Researcher: A binder for this cystatin domain-containing protein from Cucumis faces a surface where greasy and aromatic side chains lie among charged and polar ones. It has to cover the former without leaving the latter buried and unpaired.

The target sequence is: MSSHVTLGAYGPCENSDGEHAKEVAQWAVTEYNIKHRHERPYLYLLSVLKCESQVVAGTNWRLGLKCKDENNIEVNCEAVVWEKRWENFRELTSFIVFYPSSG

The starting minibinder, 75 residues long, is: NSPSPNDSPKTRRLKRINRRLFRILVRLTRRKKRAKKRVAKNGETKRTKRRMKRLKRRRGKAFKKMNAVMIKLAQ

A model of the two together, with the target as the first chain:
């Protein structure tokens, strides 16, 4: 039997997760910046627009983010982070930047 | 995090701190990657396990400091 019987669906984060989710979001943006430092503009986290979590072996966080780049261009992002708090483990499994449509 | 001629003295200082922390994080990330590759090749030992734990801890501390600076710079 797996450490979790089945993967749960993504659902909204609990209210008590607010501070932790913000910390996970900032971690995700920093990890993205390190990974893509030679290829993509540096991003700053402005706010968490949406927070979802999924029970796995730990937690999958699916975060809708508002960020800006160094030219103050606002972009929305989606970050997925796998976290096992008992191991102090995080992995950025997905980060997508949604640039505004050009006119 | 590029300097701008219109930056306040506080912003310039925060950008310098941010660049230093980013460089530290890149170096620790490289060290962690190399240590992980050596473990995959040669097997895990007590010594390599302790080194990985220390690198993870040092990376975590640098992340916390950088996150605080990033929040201030975003304001």
């Amino acid at each position: 039997m797996s450490s979790h019987v089945t993967l749960g669906a993504y659902g909204p984060c609990e209210n008590s997760d607010g501070e932790h989710a913000k910390e996970v979001a900032q971690w995700a943006v920093t990890e993205y910046n390190i990974k893509h430092r030679h290829e993509r503009p540096y991003l700053y986290l402005l706010s968490v627009l949406k927070c979802e979590s999924q029970v796995v072996a730990g937690t999958n966080w699916r975060l809708g983010l508002k960020c800006k780049d160094e030219n103050n261009i606002e972009v929305n992002c989606e970050a997925v982070v796998w976290e096992k708090r008992w191991e102090n483990f995080r992995e950025l499994t997905s980060f997508i930047v949604f640039y505004p449509s050009s006119g | 995090n590029s300097p701008s001629p219109n930056d306040s003295p506080k912003t310039r200082r925060l950008k310098r701190i941010n660049r230093r922390l980013f460089r530290i994080l890149v170096r620790l990330t490289r060290r962690k990657k190399r240590a992980k590759k050596r473990v995959a090749k040669n097997g895990e030992t007590k010594r390599t396990k302790r080194r990985m734990k220390r690198l993870k801890r040092r990376r975590g501390k640098a992340f916390k400091k950088m996150n605080a600076v990033m929040i201030k710079l975003a304001q």

Modeller: Every structure here is predicted, and every outcome is computed from those structures, not measured. The binder meets the target with two helices and an N-terminal loop.

Researcher: What about Phe63 to Lys with Met70 to Gln, in the binder's second helix? Phe63 rests on target Trp27, Thr30, Glu31 and Ile34, and Met70 on target Gln26.

Modeller: Computed binding goes down sharply. No reliable pose emerges, and the two effects cannot be separated.

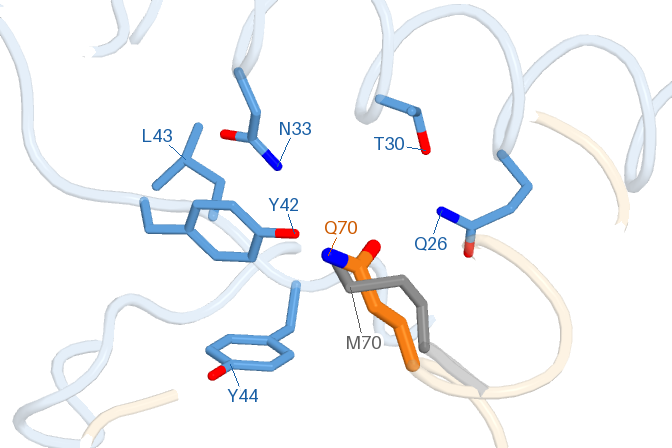
Met70 to Gln, overlaid on the earlier pose near target Gln26 and Tyr44, with the old side chain gray, the new one orange and target residues blue. In every panel, a dashed line is a polar contact in that particular model; the description keeps to bonds found in a majority of the models.

Researcher: And Phe63 to Lys with Ser2 to Lys? Ser2, in the binder's loop, grazes target Glu70.

Modeller: The modelled interaction gets weaker than the start, again without a dependable pose. Suspicion falls on the shared loss of Phe63.

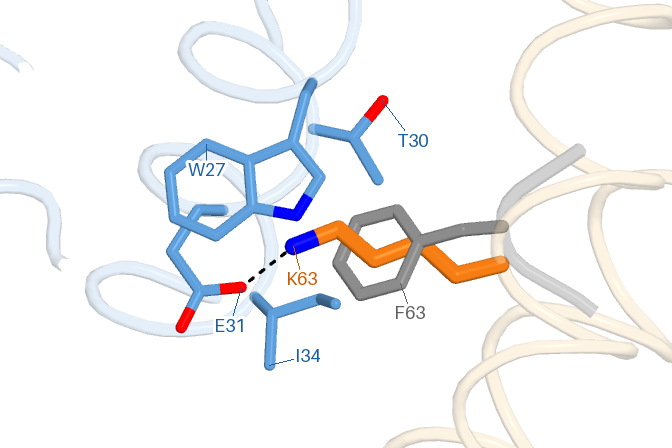
Phe63 to Lys beside target Trp27, Thr30, Glu31 and Ile34.

Researcher: How does Phe63 to Ile alone fare on that same patch?

Modeller: Computed binding goes far down, and the placement is uncertain. Hydrophobicity alone seems insufficient, since a branched chain lacks the ring's reach and flat face.

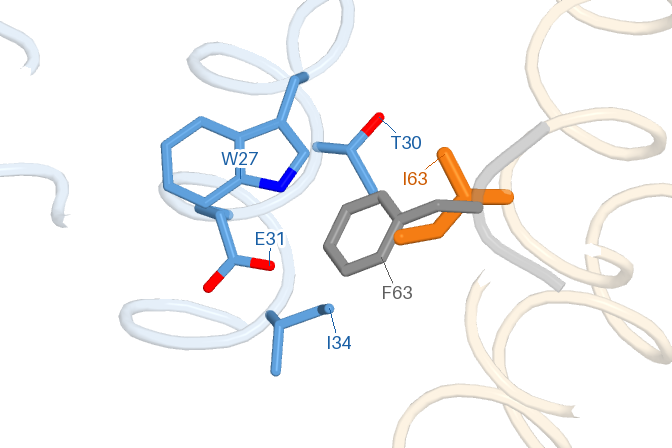
Phe63 to Ile beside target Trp27, Thr30, Glu31 and Ile34.

Researcher: Take Asn1 to His with Phe22 to Ile. Asn1 hydrogen-bonds to target Tyr44, while Phe22, in the first helix, sits against target Asn33, Ile34, Arg37 and Tyr42.

Modeller: The modelled interaction gets weaker, with no settled pose. Losing the ring's broad contact is a plausible cause, though either substitution could contribute.

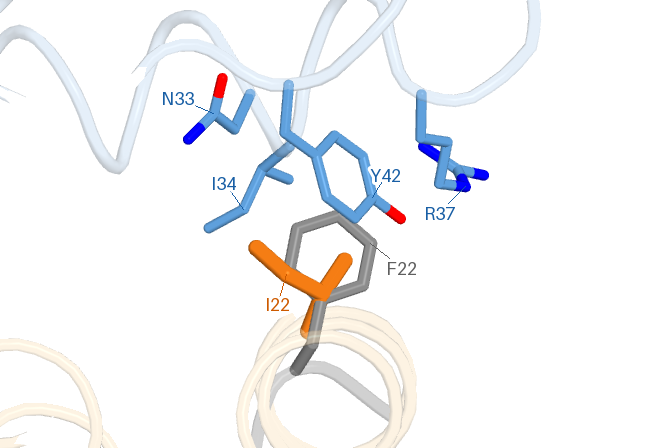
Phe22 to Ile among target Asn33, Ile34, Arg37 and Tyr42.

Researcher: What does Arg59 to Trp do? This second-helix arginine forms a salt bridge with target Glu31.

Modeller: Computed binding goes up greatly, making this candidate the current lead. Trp59 lies against target Trp27, and aromatic packing probably repays more than an exposed salt bridge. Binder Phe63 also gains target Glu23 and Gln26, while binder Val26 takes over from Leu25 on target Ile34.

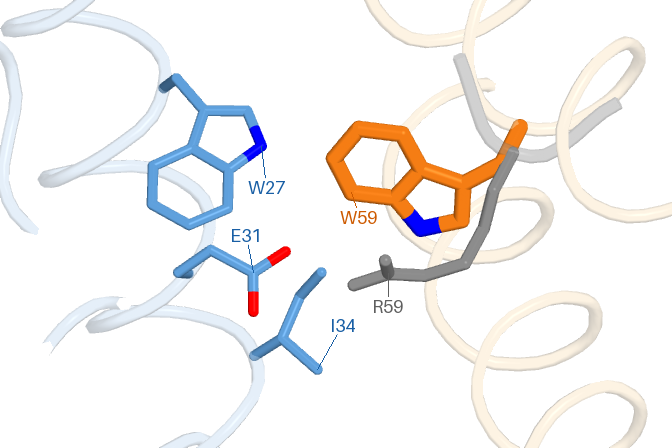
Arg59 to Trp near target Trp27, Glu31 and Ile34.

Researcher: With Trp59 kept, what about Asn67 to Ile, where the second helix meets target Gln26?

Modeller: The modelled interaction gets much weaker. Ile67 touches target Glu23 instead, and the binder loses hydrogen bonds to target Glu70 and Tyr42. A bulky nonpolar group may sit poorly in this polar spot.

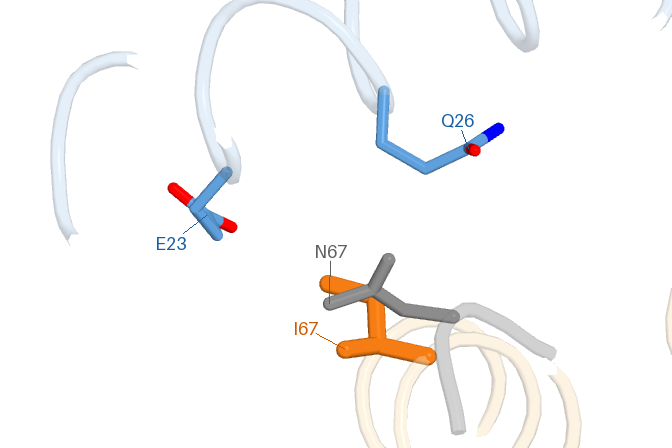
Asn67 to Ile near target Glu23 and Gln26.

Researcher: Binder Asn18, in the first helix, hydrogen-bonds to target Tyr42. What follows from Asn18 to Ala?

Modeller: Computed binding goes down steeply. Alanine makes no lasting contact, and binder Trp59 leaves target Trp27, suggesting that the hydrogen bond helps position the whole binder.

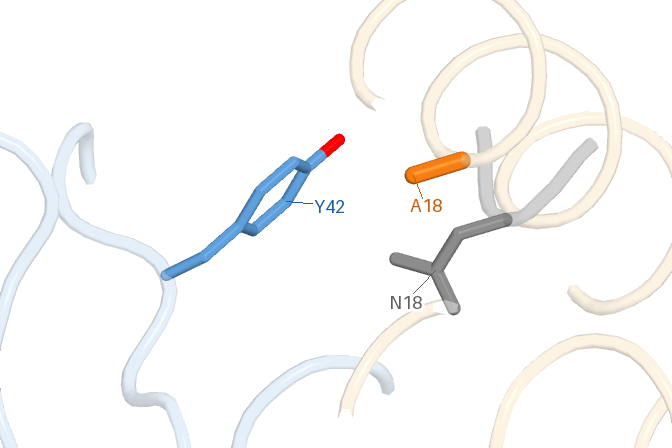
Asn18 to Ala opposite target Tyr42.

Researcher: And Asn1 to Glu with Leu25 to Glu? Asn1 has a backbone hydrogen bond with target Tyr44, and first-helix Leu25 skims target Thr30 and Ile34.

Modeller: The modelled interaction gets far weaker, leaving no trustworthy pose. A charge beside the target's greasy Ile34 could be costly, but neither substitution is isolated.

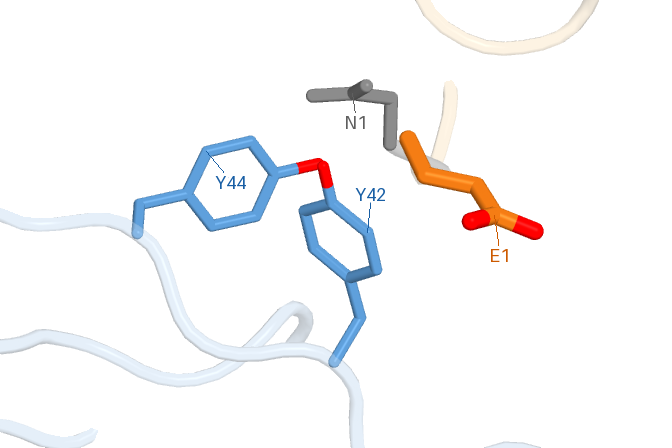
Asn1 to Glu, overlaid on the earlier pose near target Tyr42 and Tyr44.

Researcher: What about Asn18 to Arg, at the hydrogen bond to target Tyr42?

Modeller: Computed binding goes down heavily, and the docking is unresolved. Arginine can donate hydrogen bonds, but its length or charge probably does not fit.

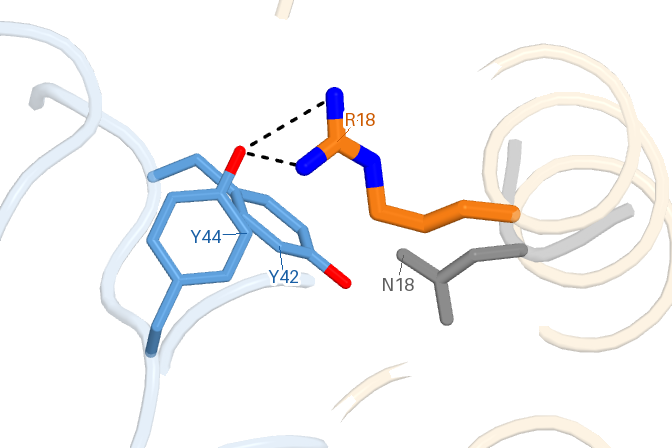
Asn18 to Arg near target Tyr42 and Tyr44.

Researcher: Consider Asn18 to Ser with Phe22 to Trp. Both original residues contact target Tyr42.

Modeller: This pair makes the modelled interaction much weaker, with no reliable placement. Serine may be too short, tryptophan too large, or both.

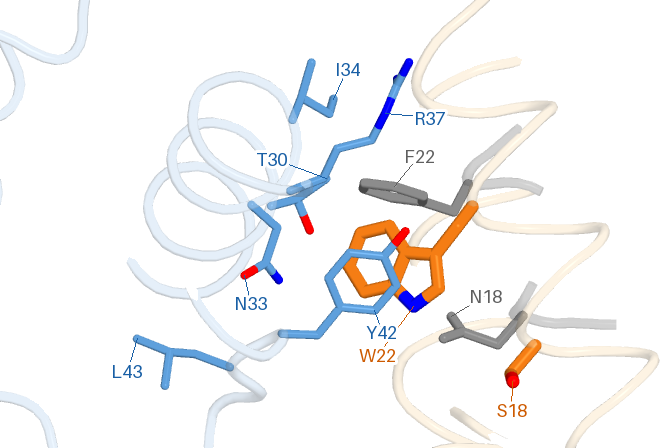
Phe22 to Trp and Asn18 to Ser near target Asn33, Ile34, Arg37 and Tyr42.

Researcher: In the current lead, Phe63 covers target Glu23, Gln26, Trp27 and Thr30. How does Phe63 to Arg compare?

Modeller: Computed binding goes far down, without a convincing pose. Despite nearby acidic residues, the patch apparently prefers a ring to a flexible cation.

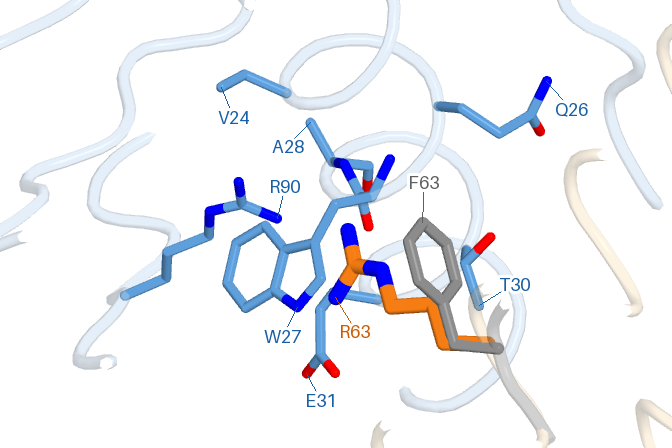
Phe63 to Arg, overlaid on the earlier pose near target Gln26, Trp27, Thr30 and Glu31.

Researcher: And Met66 to His, where the second helix leans on target Thr30?

Modeller: The modelled interaction gets much stronger, so His66 joins Trp59 in the current lead. It hydrogen-bonds to target Tyr42, and binder Asn67 gains a hydrogen bond to target Gln26. A compact polar ring likely suits the nearby hydroxyl groups better than methionine does.

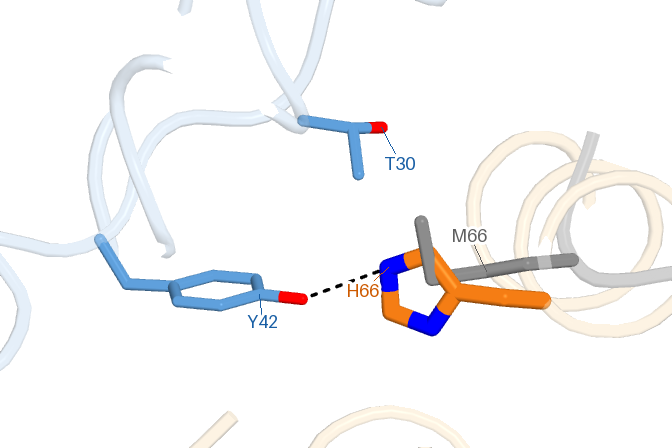
Met66 to His near target Thr30 and Tyr42.

Researcher: What about Phe63 to His with Ala74 to Thr? Phe63 now contacts target Gln26, Trp27 and Thr30. Ala74, near the second helix's end, brushes target Tyr44, Leu45, Leu46 and Lys68.

Modeller: Computed binding goes down. His63 keeps target Trp27 and Thr30 and hydrogen-bonds to Glu31, while Thr74 only grazes target Leu45 and binder Leu73 loses target Tyr44. Either the smaller, more polar ring or the disturbed helix end could be responsible.

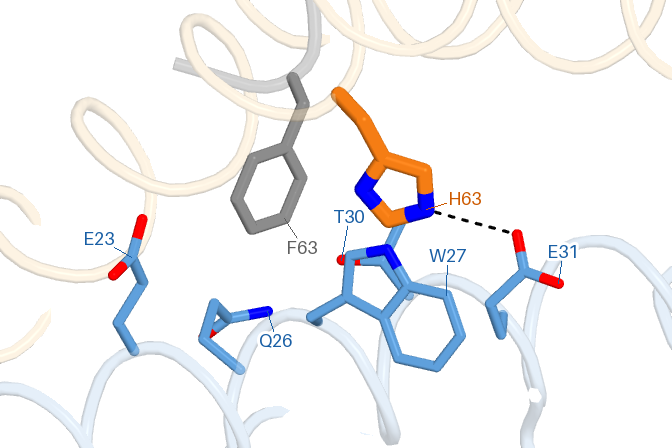
Phe63 to His beside target Gln26, Trp27, Thr30 and Glu31.

Researcher: How about Met70 to Gln alone? The methionine now lies against target Tyr42 and Tyr44.

Modeller: Computed binding stays about level, and the current lead keeps methionine. Gln70 still touches target Tyr44 and hydrogen-bonds to target Tyr42 and the Leu43 backbone. Those bonds may just offset the cost of taking an amide out of water.

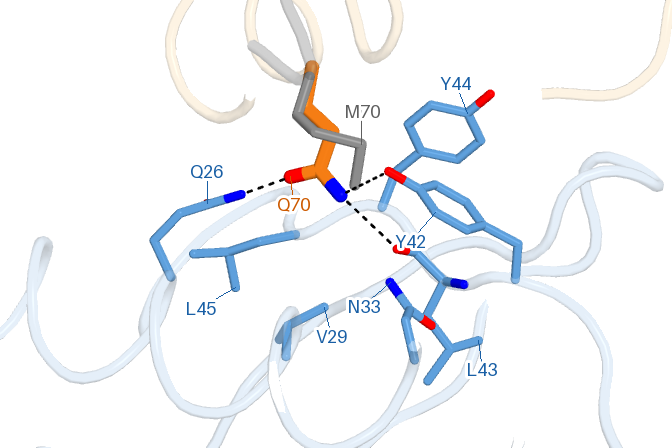
Met70 to Gln near target Tyr42, Leu43 and Tyr44.

Researcher: Take Arg30 to Lys with Asn67 to Thr. First-helix Arg30 sits near the like charge of target Arg37, and Asn67 touches and hydrogen-bonds to target Gln26.

Modeller: Computed binding goes up, and both substitutions enter the current lead. Lys30 still faces that positive charge, while Thr67 touches target Gln26 without the hydrogen bond. Binder His66 gains packing and a hydrogen bond with target Thr30, and Met70 reaches target Gln26. The helix may seat better, but neither substitution earns the credit alone.

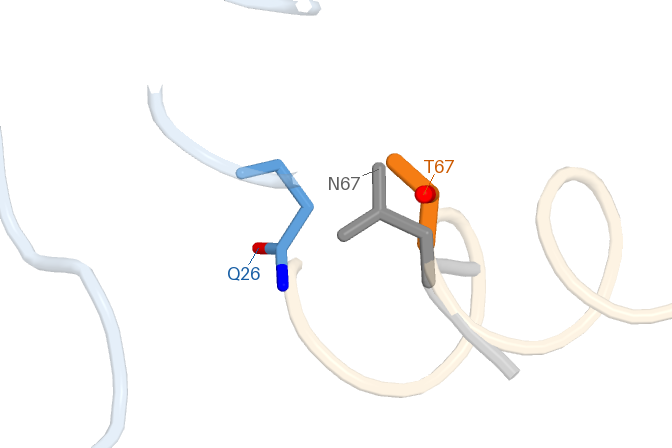
Asn67 to Thr opposite target Gln26.

Researcher: What does Phe22 to Arg do, where the ring meets target Asn33, Ile34, Arg37 and Tyr42?

Modeller: The modelled interaction gets far weaker, and no pose is dependable. It probably trades good packing for repulsion from target Arg37.

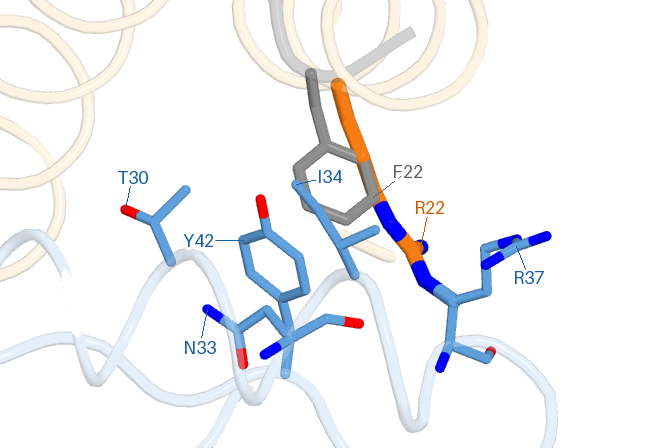
Phe22 to Arg among target Asn33, Ile34, Arg37 and Tyr42.

Researcher: And Thr67 to Ser, at the contact with target Gln26?

Modeller: Computed binding is essentially unchanged, so threonine stays. Serine keeps that contact, although the binder loses His66's hydrogen bond to target Thr30 and Met70's contact with target Gln26. Threonine's methyl group seems dispensable.

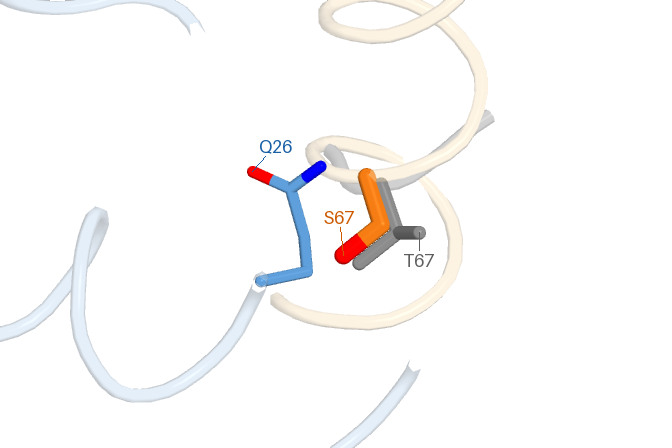
Thr67 to Ser opposite target Gln26.

Researcher: What about Phe22 to Thr with Lys56 to Leu? Phe22 covers the patch around target Ile34, while second-helix Lys56 scarcely reaches target Glu87 and Asn88.

Modeller: Computed binding goes down sharply. Thr22 hydrogen-bonds to target Tyr42 and Leu56 skims target Asn88, but binder Asn1, Ser2 and Asn18 lose hydrogen bonds. The missing ring is the likelier cause, though this pair cannot prove it.

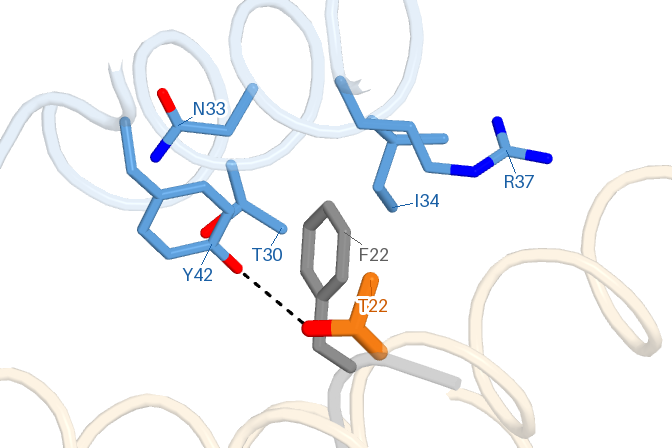
Phe22 to Thr among target Asn33, Ile34, Arg37 and Tyr42.

Researcher: How does Ala74 to Leu fare? The alanine lightly touches target Leu45, Leu46 and Lys68.

Modeller: The modelled interaction gets weaker. Leu74 settles against target Tyr44 and Leu46, but binder Leu73 loses Tyr44. The added bulk may displace a more useful contact.

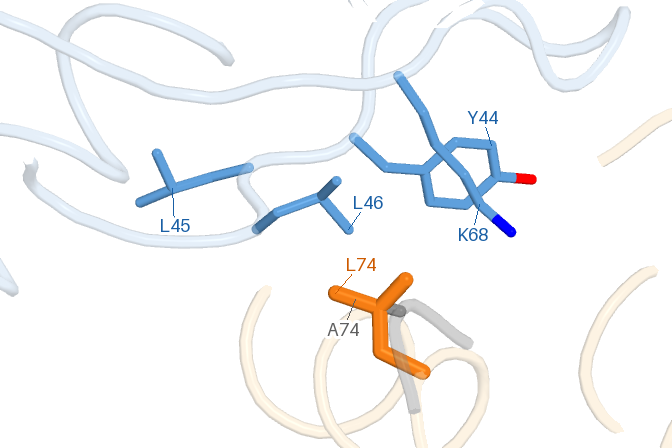
Ala74 to Leu near target Tyr44, Leu45, Leu46 and Lys68.

Researcher: Which candidate ranks highest overall?

Modeller: The one carrying Arg30 to Lys, Arg59 to Trp, Met66 to His and Asn67 to Thr. Its modelled interaction is much stronger than the start's, and its interface is predicted with confidence.

Its sequence is: NSPSPNDSPKTRRLKRINRRLFRILVRLTKRKKRAKKRVAKNGETKRTKRRMKRLKRRWGKAFKKHTAVMIKLAQ

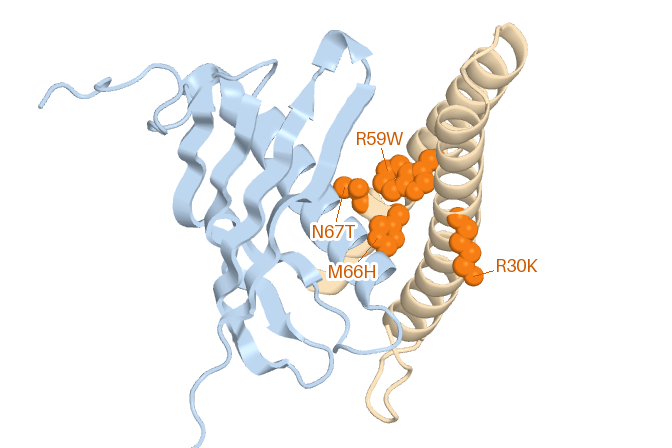
The whole final complex, with the target pale blue, the binder pale orange and side chains that differ from the start as orange spheres.

Researcher: What does this target want from a binder?

Modeller: The predictions favor aromatic packing along the target's helix: binder Phe22 against target Ile34 and its neighbors, Phe63 across target Trp27 and Thr30, and Trp59 on target Trp27. Around those rings they favor compact polar residues, with binder Asn18 bonding to target Tyr42, His66 near target Thr30 and Tyr42, and threonine or serine at 67 beside target Gln26. The binder's N-terminal loop and Leu73 contact target Tyr44, as does position 70, which accepts methionine or glutamine.

They disfavor replacing either phenylalanine with a charged or branched side chain, shortening or lengthening Asn18, and adding greasy bulk at binder positions 67 or 74.